# An antibody Fv against an ABM domain-containing protein

Let's begin on the surface that the antibody covered. On our target, a bacterial ABM domain-containing protein, it was a mostly helical patch of charged, polar and hydrophobic side chains, bordered by a loop and a strand.

Here is the target: MLVVVAVMKAKAGMEQELEKALKEMVPKVEAEKDTFVYTLHRAKKEPGKFLMYEKYTNKEALTQHSSTPYFMELFGKIGSMLDGAPVIDIYEDLVGIREKK

And here is the starting Fv: VH: QVQLQQSGPRLVRPSQTLSLTCAISGDSITREFVHWSWIRQSPSRGLEWLGRTIYYGKFHNDYAVSVKSRITVNPDTSRNQFTLQLNSVTPEDTALYYCARRNIGSDSDEDSNLDYWGQGTLVTVSS VL: QSALTQPASVSGSPGQSITISCTGTSSDGGVYGDVNWYQQHPDKAPKVLLYEDSKRPSGVSSRFSGSKSGNTASLTISGLQAEDQADYHCSSVDIVMRLVFGGGTKLTVL

Co-folded model of the target and the binder:
């Protein structure tokens, strides 16, 4: 599987607005057949720093996710809230434990 | 086997609307996650992506910022084609216009590229 | 207005190797950093030459190769031939999958 780590930082004063926009994105991703994980995280010691942890079947699935109308809408909304560009890193799965329920 | 056939006028007066059509054979405009795209080329700007339509439940459009206020891409499912409309043209819109298919998320190993192009239409904007 | 930088022209003699650079790409190691290369002969539409930095479509000669290091992609043409004289374009995508092209490189075979 393909793993994406996307880190986003809010401009000062935009921390809550960015968090709200990112939270609203998460349920829109639920219908994506080939997106297995899409979890928003907030940095514990840095207000307004967020991490989206994402898992996709493959490159095609990530490309489809990034081409959706709601993904484009999200970045149209948050562009003015961000302190710099998102930092995107992409990984391959190697090994993990069984998911707990 | 996919072919893109362009049509439309080659001469347009300033302030008028440039309109071009791209007819698709060997594929469907409603195939999900395919970007049906318009691209132009001029000596001063090189290749320039203008916009696209995609089908995902319905058609969704995206446009280059430079033309966003003047551009519309119109899909037509009954004719399996899509049009470019560029309003209020100036001589700086003189260019070679291409339609192209950009295949994303297909079964092809060549996804995320512009794999089929129309023949090109040189459009001149002058009085 | 191009977000990707290519040299305006390069030249070489038959049998030599040349390299064309494309700078300003993402370094994410994947989709947003992937570079496609297009070859365009006069009066013809561009055709894909390489995709995903270095992959060749069926029918493209192994004389064409690609690599990427950091924010720079490179197209190398080995065993240069007269028919390689053309324009070469790189492309990448932004975060919402909009296409971005380099300014193009005119290759002259001397």
């Amino acid at each position: 599987m393909l793993v994406v780590v996307a880190v986003m930082k809010a401009k000062a004063g935009m921390e809550q607005e960015l968090e709200k926009a990112l939270k609203e994105m998460v349920p829109k991703v639920e219908a994506e057949k080939d997106t297995f994980v899409y979890t928003l995280h907030r940095a514990k010691k840095e207000p307004g720093k967020f991490l989206m942890y994402e898992k996709y079947t493959n490159k095609e699935a990530l490309t489809q996710h990034s081409s959706t109308p709601y993904f484009m809408e999200l970045f149209g909304k948050i562009g003015s809230m961000l302190d710099g560009a998102p930092v995107i890193d992409i990984y391959e799965d190697l090994v993990g434990i069984r998911e707990k329920k | 086997q996919v072919q893109l056939q362009q049509s439309g006028p080659r001469l347009v007066r300033p302030s008028q609307t440039l309109s071009l059509t791209c007819a698709i054979s060997g594929d469907s405009i409603t195939r999900e996650f395919v970007h049906w795209s318009w691209i132009r080329q001029s000596p001063s700007r090189g290749l320039e992506w203008l916009g696209r339509t995609i089908y995902y439940g319905k058609f969704h459009n995206d446009y280059a910022v430079s033309v966003k206020s003047r551009i519309t891409v119109n899909p037509d499912t009954s004719r399996n084609q899509f049009t470019l409309q560029l309003n209020s043209v100036t001589p700086e819109d003189t260019a070679l216009y291409y339609c192209a298919r950009r295949n994303i998320g297909s079964d092809s190993d060549e996804d995320s590229n512009l794999d089929y192009w129309g023949q090109g239409t040189l459009v001149t904007v002058s009085s | 207005q191009s977000a990707l930088t290519q040299p305006a022209s390069v030249s070489g003699s038959p049998g030599q190797s040349i390299t064309i650079s494309c700078t300003g790409t993402s370094s994410d190691g994947g989709v947003y950093g992937d570079v496609n290369w297009y070859q365009q002969h006069p009066d013809k539409a561009p055709k894909v030459l390489l995709y995903e930095d270095s992959k060749r479509p069926s029918g493209v000669s192994s004389r064409f190769s690609g690599s990427k290091s950091g924010n720079t992609a490179s197209l190398t043409i080995s065993g240069l031939q007269a028919e390689d004289q053309a324009d070469y374009h790189c492309s990448s995508v932004d975060i919402v999958m909009r296409l971005v092209f380099g300014g193009g490189t005119k290759l002259t075979v001397l």

Every structure was computed, and every effect comes from a prediction about the interface, with nothing measured. Numbering runs sequentially along each chain. I'll label the antibody's residues heavy or light, and the rest belong to the target. Each variant was built on the template, the best design so far, and its mutations were kept only where I say so.

## The light-chain loops and the Pro69 edge

Light p.Asp34Tyr + light p.Ile95Thr likely disfavored complex formation, and strongly. Light Asp34 had formed a salt bridge with Lys59, while light Ile95, in CDR-L3, had nestled among Phe71, Phe75, Pro86 and Ile88. The variant could not be placed reliably on the target. Either the lost charge or a polar threonine in that greasy patch could have been responsible.

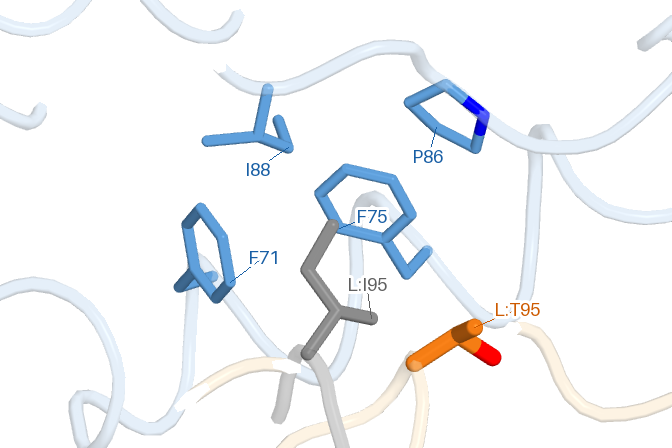
Light p.Ile95Thr is laid onto the template's pose near Phe71, Phe75, Pro86 and Ile88, with the old side chain gray, the new one orange and target residues blue. Each close-up shows one of several predicted models, with close polar atoms joined by dashes; a bond that most other predictions lack is treated as absent in the text.

For heavy p.Arg52Met + heavy p.Ile104Pro + light p.Tyr32Val, the affinity prediction was a steep decline from the template. Heavy Arg52 had only grazed Met72, but heavy Ile104 had rested on Thr63, and light Tyr32 had hydrogen-bonded to Ser66 and leaned against Ile88. No dependable pose emerged. Valine lacks tyrosine's reach and hydroxyl, and proline may have distorted CDR-H3.

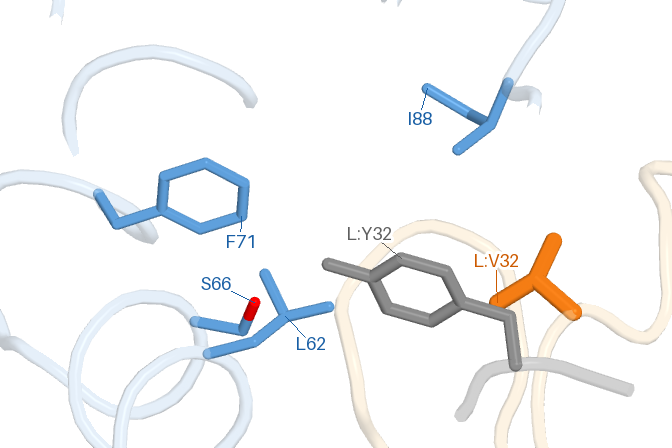
Light p.Tyr32Val is overlaid on the template's pose beside Leu62, Ser66, Phe71 and Ile88.

With heavy p.Tyr56Asn in place, the binder was predicted to underperform the template badly. This CDR-H2 tyrosine had lain against Pro69, and with asparagine the binding orientation became uncertain. Aromatic rings sit well on proline, so I infer that this early interface depended on a contact that a small amide could not supply.

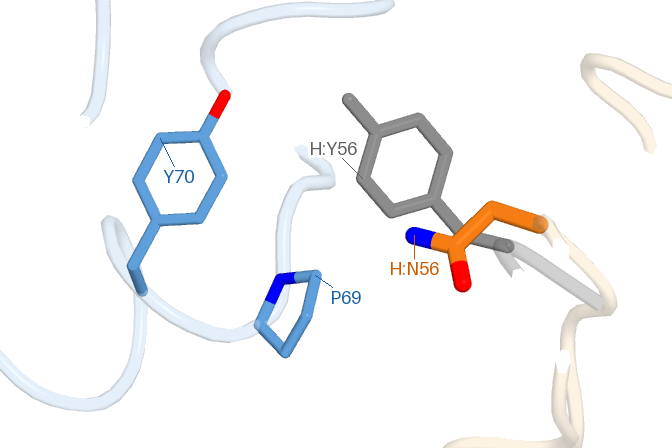
Heavy p.Tyr56Asn is superimposed on the template's pose near Pro69 and Tyr70.

As a result of heavy p.Arg52His + heavy p.Ile104Leu + light p.Asp28Asn, predicted affinity decreased sharply. Light Asp28 had lain along Ile88 and Ile90, with a backbone-to-backbone hydrogen bond to the latter. The heavy mutations reshaped side chains near Met72 and Thr63. Two of these swaps look mild, but without a trustworthy pose I cannot say what went missing.

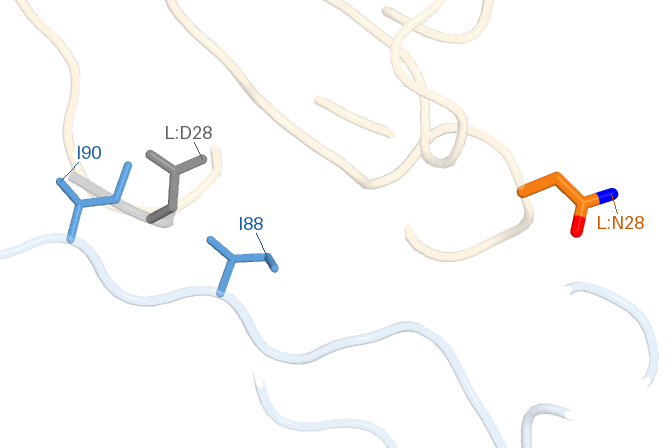
Light p.Asp28Asn is laid onto the template's pose beside Ile88 and Ile90.

Judged against the template, heavy p.Asp111Arg + light p.Asp28Ala conferred diminished predicted binding. Heavy Asp111 had made no consistent contact, while alanine trimmed the light-chain residue beside Ile88 and Ile90. The pose was again unresolved, leaving the cause open.

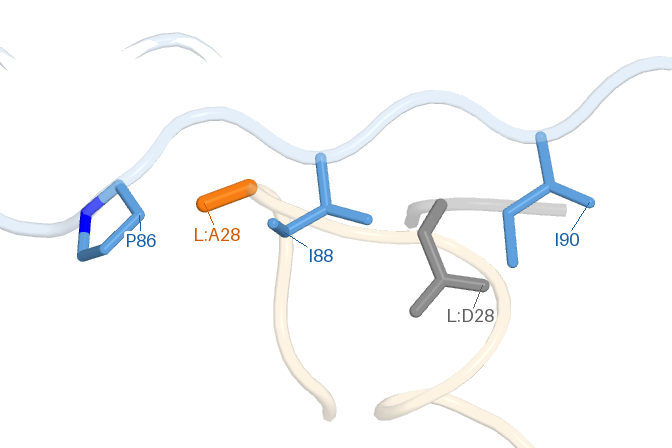
Light p.Asp28Ala is overlaid on the template's pose near Pro86, Ile88 and Ile90.

## The helical face from Lys59 to Ser67

Per the model, light p.Met97Gln probably boosted affinity a great deal. Methionine had touched only Ser66. Glutamine fitted against Thr63, Ser66 and Ser67 and hydrogen-bonded to Ser66, suggesting that this hydroxyl-rich surface preferred an amide of similar length. Elsewhere, light Val31 reached Ile88 and light Tyr32 reached Leu62. Light Asp28 let go of Ile88 and Ile90, so those contacts appeared dispensable here. This variant became the template.

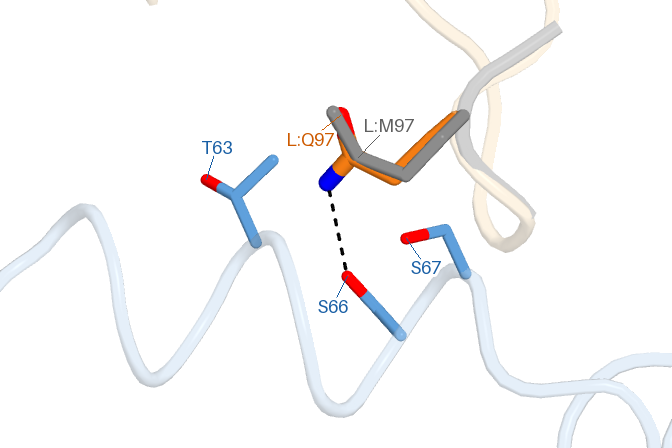
Light p.Met97Gln is shown with Thr63, Ser66 and Ser67.

Heavy p.Arg52Asp + light p.Asp34Phe + light p.Glu52Leu likely disfavored complex formation severely. The light mutations removed two carboxylates near Lys59, including its salt-bridge partner, light Asp34, and the heavy mutation reversed a charge near Met72. No convincing complex was found. Surrounding a lysine with hydrophobic groups is a plausible cost, although no mutation was tested alone.

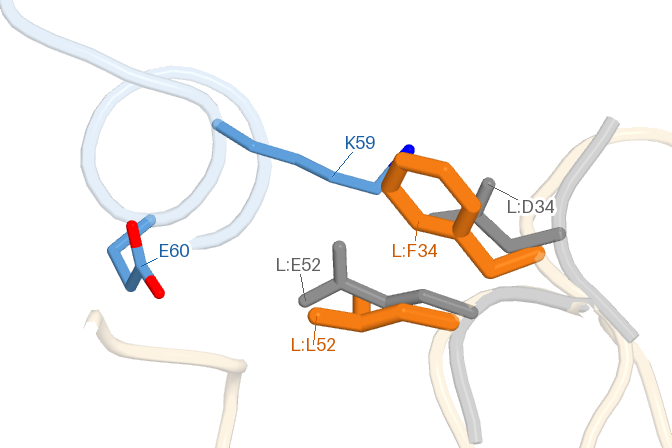
Light p.Asp34Phe + light p.Glu52Leu is laid onto the template's pose near Lys59 and Glu60.

For light p.Gln97Asn, computed affinity showed a large decline from the template. Glutamine had spanned Thr63, Ser66 and Ser67, whereas the asparagine variant had no reliable placement. The amide survived and only one methylene was removed, so reach apparently mattered along with polarity.

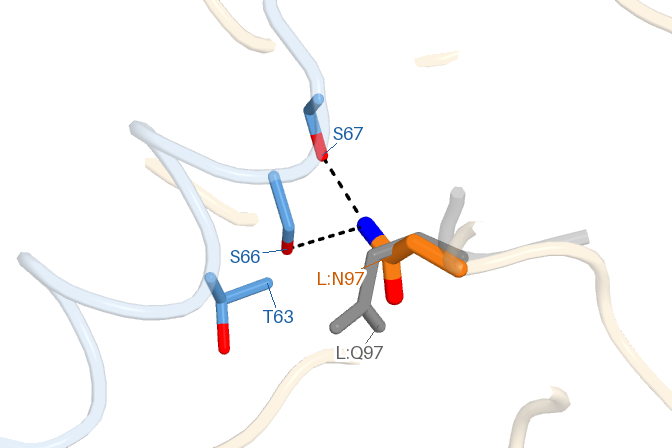
Light p.Gln97Asn appears beside Thr63, Ser66 and Ser67.

With heavy p.His60Met + heavy p.Gly105His + light p.Tyr32His in place, the binder fell far short of the template in the prediction. Heavy Met60 kept Pro69 and added Met72, and heavy His105 merely brushed Glu60. Light His32 held Leu62 but gave up the tyrosine's contacts with Ser66 and Ile88. Light Gln97 also lost its hydrogen bond, and light Val31 left Ile88. Those light-chain losses offer an explanation, though the heavy mutations may have contributed.

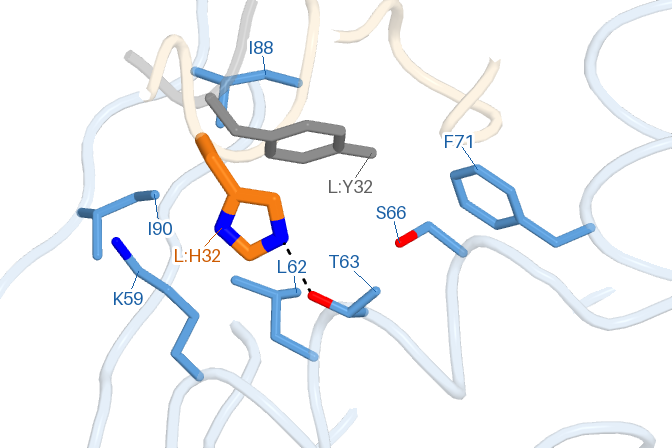
Light p.Tyr32His is shown among target residues including Leu62, Ser66 and Ile88.

As a result of heavy p.Ile54Phe + heavy p.Asp111Phe, modelled affinity increased. Both old residues had scarcely reached the target. Now heavy Phe54 lay on Met72, and heavy Phe111 covered Lys59, Glu60 and Thr63. Heavy Tyr56 also gained Thr68 and Tyr70. The rings probably filled unused space, and removing an acid near Glu60 may have eased repulsion. I cannot divide the credit, and both mutations entered the template.

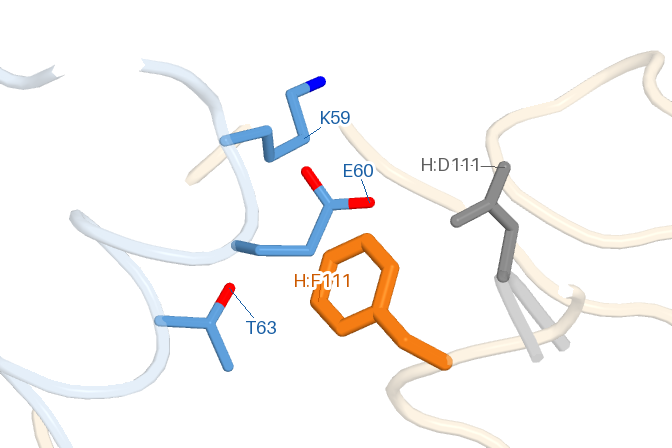
Heavy p.Asp111Phe is shown with Lys59, Glu60 and Thr63.

## The Pro69 edge and positions behind the interface

Judged against that template, heavy p.Tyr56Asp + light p.Leu99Pro conferred essentially no change in predicted binding. The tyrosine had covered Thr68, Pro69 and Tyr70, while aspartate only skimmed Pro69. Light position 99 made no lasting contact in either form. Light Tyr32 traded its packing against Leu62 and Ser66 for a hydrogen bond to the Pro86 backbone, which may have offered some compensation.

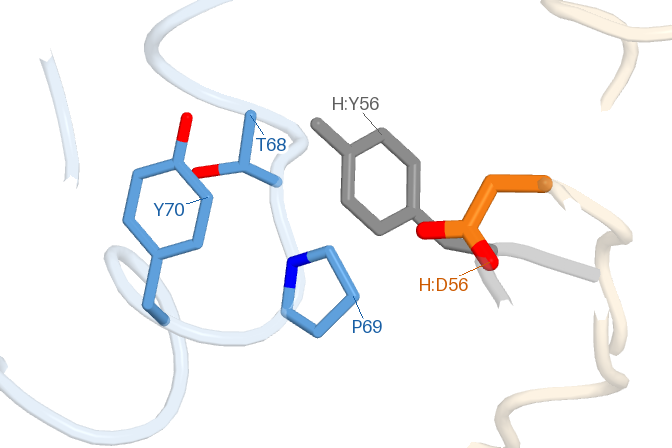
Heavy p.Tyr56Asp is shown with Thr68, Pro69 and Tyr70.

Per the model, heavy p.Tyr56Asp alone probably lowered affinity. The same packing around Pro69 fell away, and a salt bridge gained between light Glu52 and Lys59 apparently did not repay it. This suggests that light Pro99 had been offsetting a cost in the previous variant.

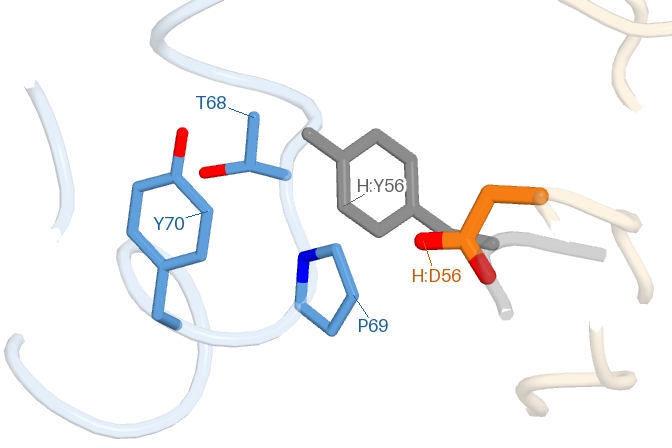
Heavy p.Tyr56Asp appears beside Thr68, Pro69 and Tyr70.

Heavy p.Thr30Ser + heavy p.Tyr56Asp + heavy p.Asn113Ala likely left complex formation about where it was. The tyrosine's packing was lost again, and heavy positions 30 and 113 had no stable contact before or after. However, heavy Ser106 gained a backbone hydrogen bond to Glu60, and light Glu52 bridged to Lys59. Perhaps CDR-H3 had settled differently.

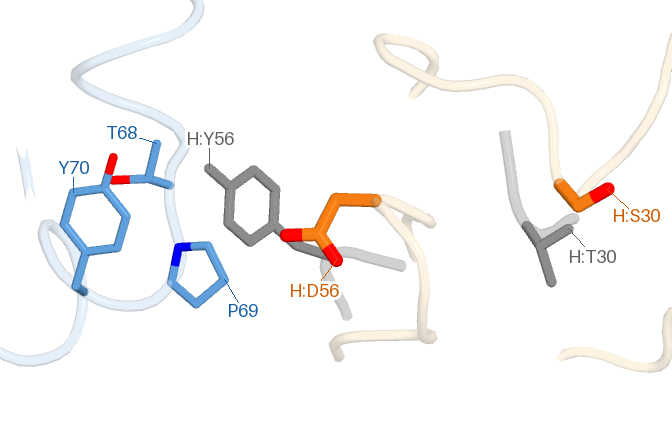
Heavy p.Thr30Ser + heavy p.Tyr56Asp is shown with Thr68, Pro69 and Tyr70.

For heavy p.Thr30Ser + heavy p.Tyr56Asp, the affinity forecast was a decline from the template. Light Glu52 still gained its salt bridge, but heavy Asp56 hardly met Pro69, and heavy Phe111 lost Lys59, Glu60 and Thr63. Only heavy p.Asn113Ala separated this variant from the preceding one, so the alanine seemed to help in this setting, presumably by positioning its loop.

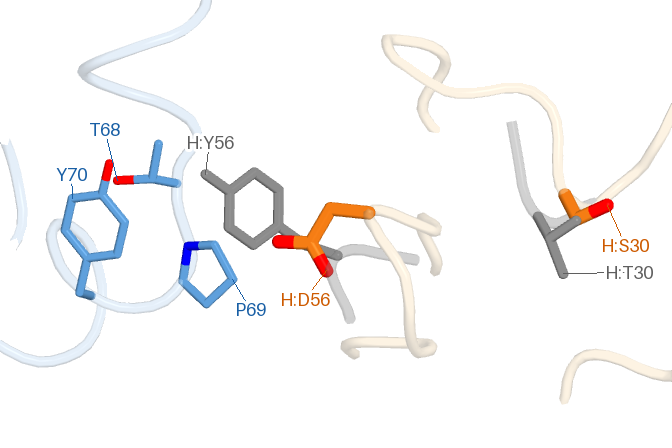
Heavy p.Thr30Ser + heavy p.Tyr56Asp appears with Thr68, Pro69 and Tyr70.

With light p.Leu99Pro alone in place, the binder was predicted to roughly match the template. Neither leucine nor proline steadily engaged the target. Light Glu52 gained the bridge to Lys59, while heavy Phe111, light Val31 and light Tyr32 each shed some packing. By itself, the proline offered no evident advantage.

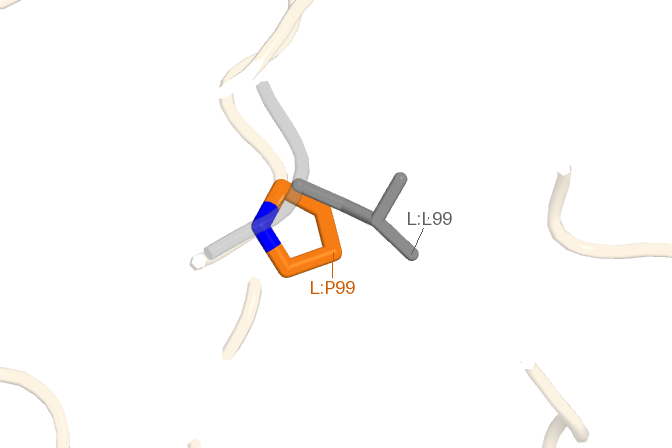
Light p.Leu99Pro is shown with no target residue close enough to draw.

As a result of heavy p.Tyr56Asp + heavy p.Asn113Ala + light p.Leu99Pro, expected affinity increased, and all three joined the template. Aspartate again gave up most contact around Pro69, and the other two positions made no steady contact. The heavy Ser106 bond to Glu60 and the light Glu52 bridge both appeared, but they had also appeared in a variant that only tied, so contacts do not fully explain the gain. Alanine and proline may have jointly shaped the two CDR3 loops. Whether aspartate added anything remained untested.

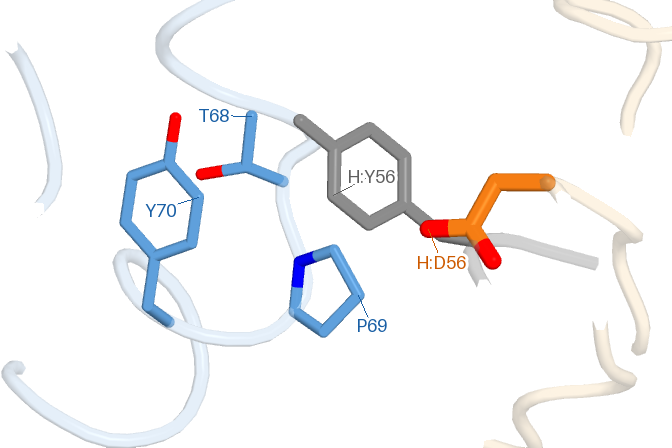
Heavy p.Tyr56Asp is drawn alongside Thr68, Pro69 and Tyr70.

## Around Met72 and Thr63

Judged against the new template, heavy p.Phe54Ile + heavy p.Gly105Arg conferred weaker modelled binding. Heavy Phe54 had pressed against Pro69 and Met72, whereas isoleucine only grazed Ser67 and Met72. Heavy Arg105, like the glycine, hardly engaged Glu60 or Gln64. The contacts point to the missing ring, although replacing a flexible glycine could also have hurt.

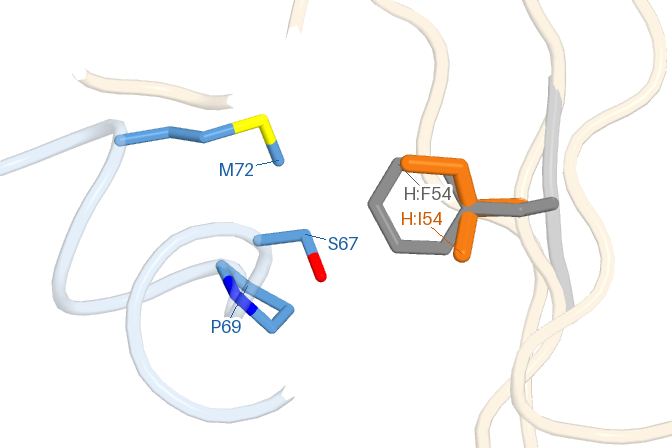
Heavy p.Phe54Ile is shown with Ser67, Pro69 and Met72.

Per the model, heavy p.Phe111Glu + light p.Gln97Asn probably lowered affinity. Glutamate lost the ring's hold on Lys59, Glu60 and Thr63, possibly repelled by Glu60. Light Asn97 hydrogen-bonded to Ser66 but lacked glutamine's packing across Thr63, Ser66 and Ser67. That bond apparently could not make up for the combined losses.

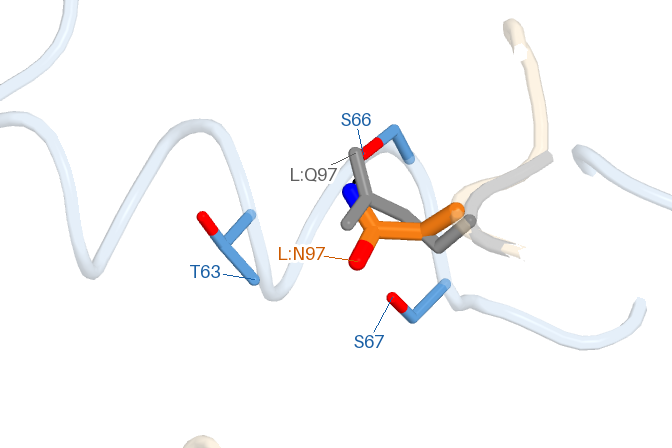
Light p.Gln97Asn is drawn with Thr63, Ser66 and Ser67.

## The whole interface

The best design carried heavy p.Ile54Phe + heavy p.Tyr56Asp + heavy p.Asp111Phe + heavy p.Asn113Ala + light p.Met97Gln + light p.Leu99Pro. Its interface was confidently modelled, and its predicted binding ranked far above that of the start.

Here is its sequence: VH: QVQLQQSGPRLVRPSQTLSLTCAISGDSITREFVHWSWIRQSPSRGLEWLGRTFYDGKFHNDYAVSVKSRITVNPDTSRNQFTLQLNSVTPEDTALYYCARRNIGSDSDEFSALDYWGQGTLVTVSS VL: QSALTQPASVSGSPGQSITISCTGTSSDGGVYGDVNWYQQHPDKAPKVLLYEDSKRPSGVSSRFSGSKSGNTASLTISGLQAEDQADYHCSSVDIVQRPVFGGGTKLTVL

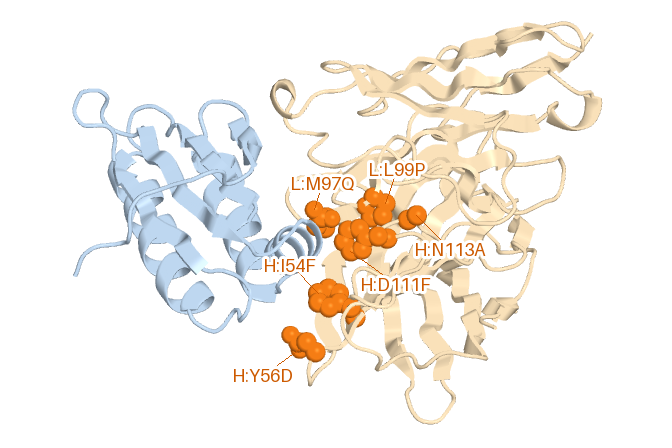
The whole final complex shows the target in pale blue and the binder in pale orange, with side chains that differ from the start as orange spheres.

So what does this target want? Most clearly, the predictions favored glutamine at light 97, polar and long enough to span Thr63, Ser66 and Ser67. They also favored phenylalanines, introduced together, at heavy 54 against Pro69 and Met72 and at heavy 111 across Lys59, Glu60 and Thr63.

The favored design retained acidic light Asp34 and light Glu52 beside Lys59, aromatic light Tyr32 on Ile88, and hydrophobic light Ile95 and light Val96 on Phe71 and Phe75, with heavy Ile104 on Thr63 and Gln64. None of these was tested singly. Behind the interface, heavy Ala113 and light Pro99 were favored together, in the presence of heavy Asp56.

The predictions argued against shortening light 97, and against replacing heavy Tyr56 with a small polar residue without supporting loop changes. More tentatively, they discouraged stripping the acids from around Lys59, shrinking light Tyr32, making light 95 polar, or putting a charge at heavy 111.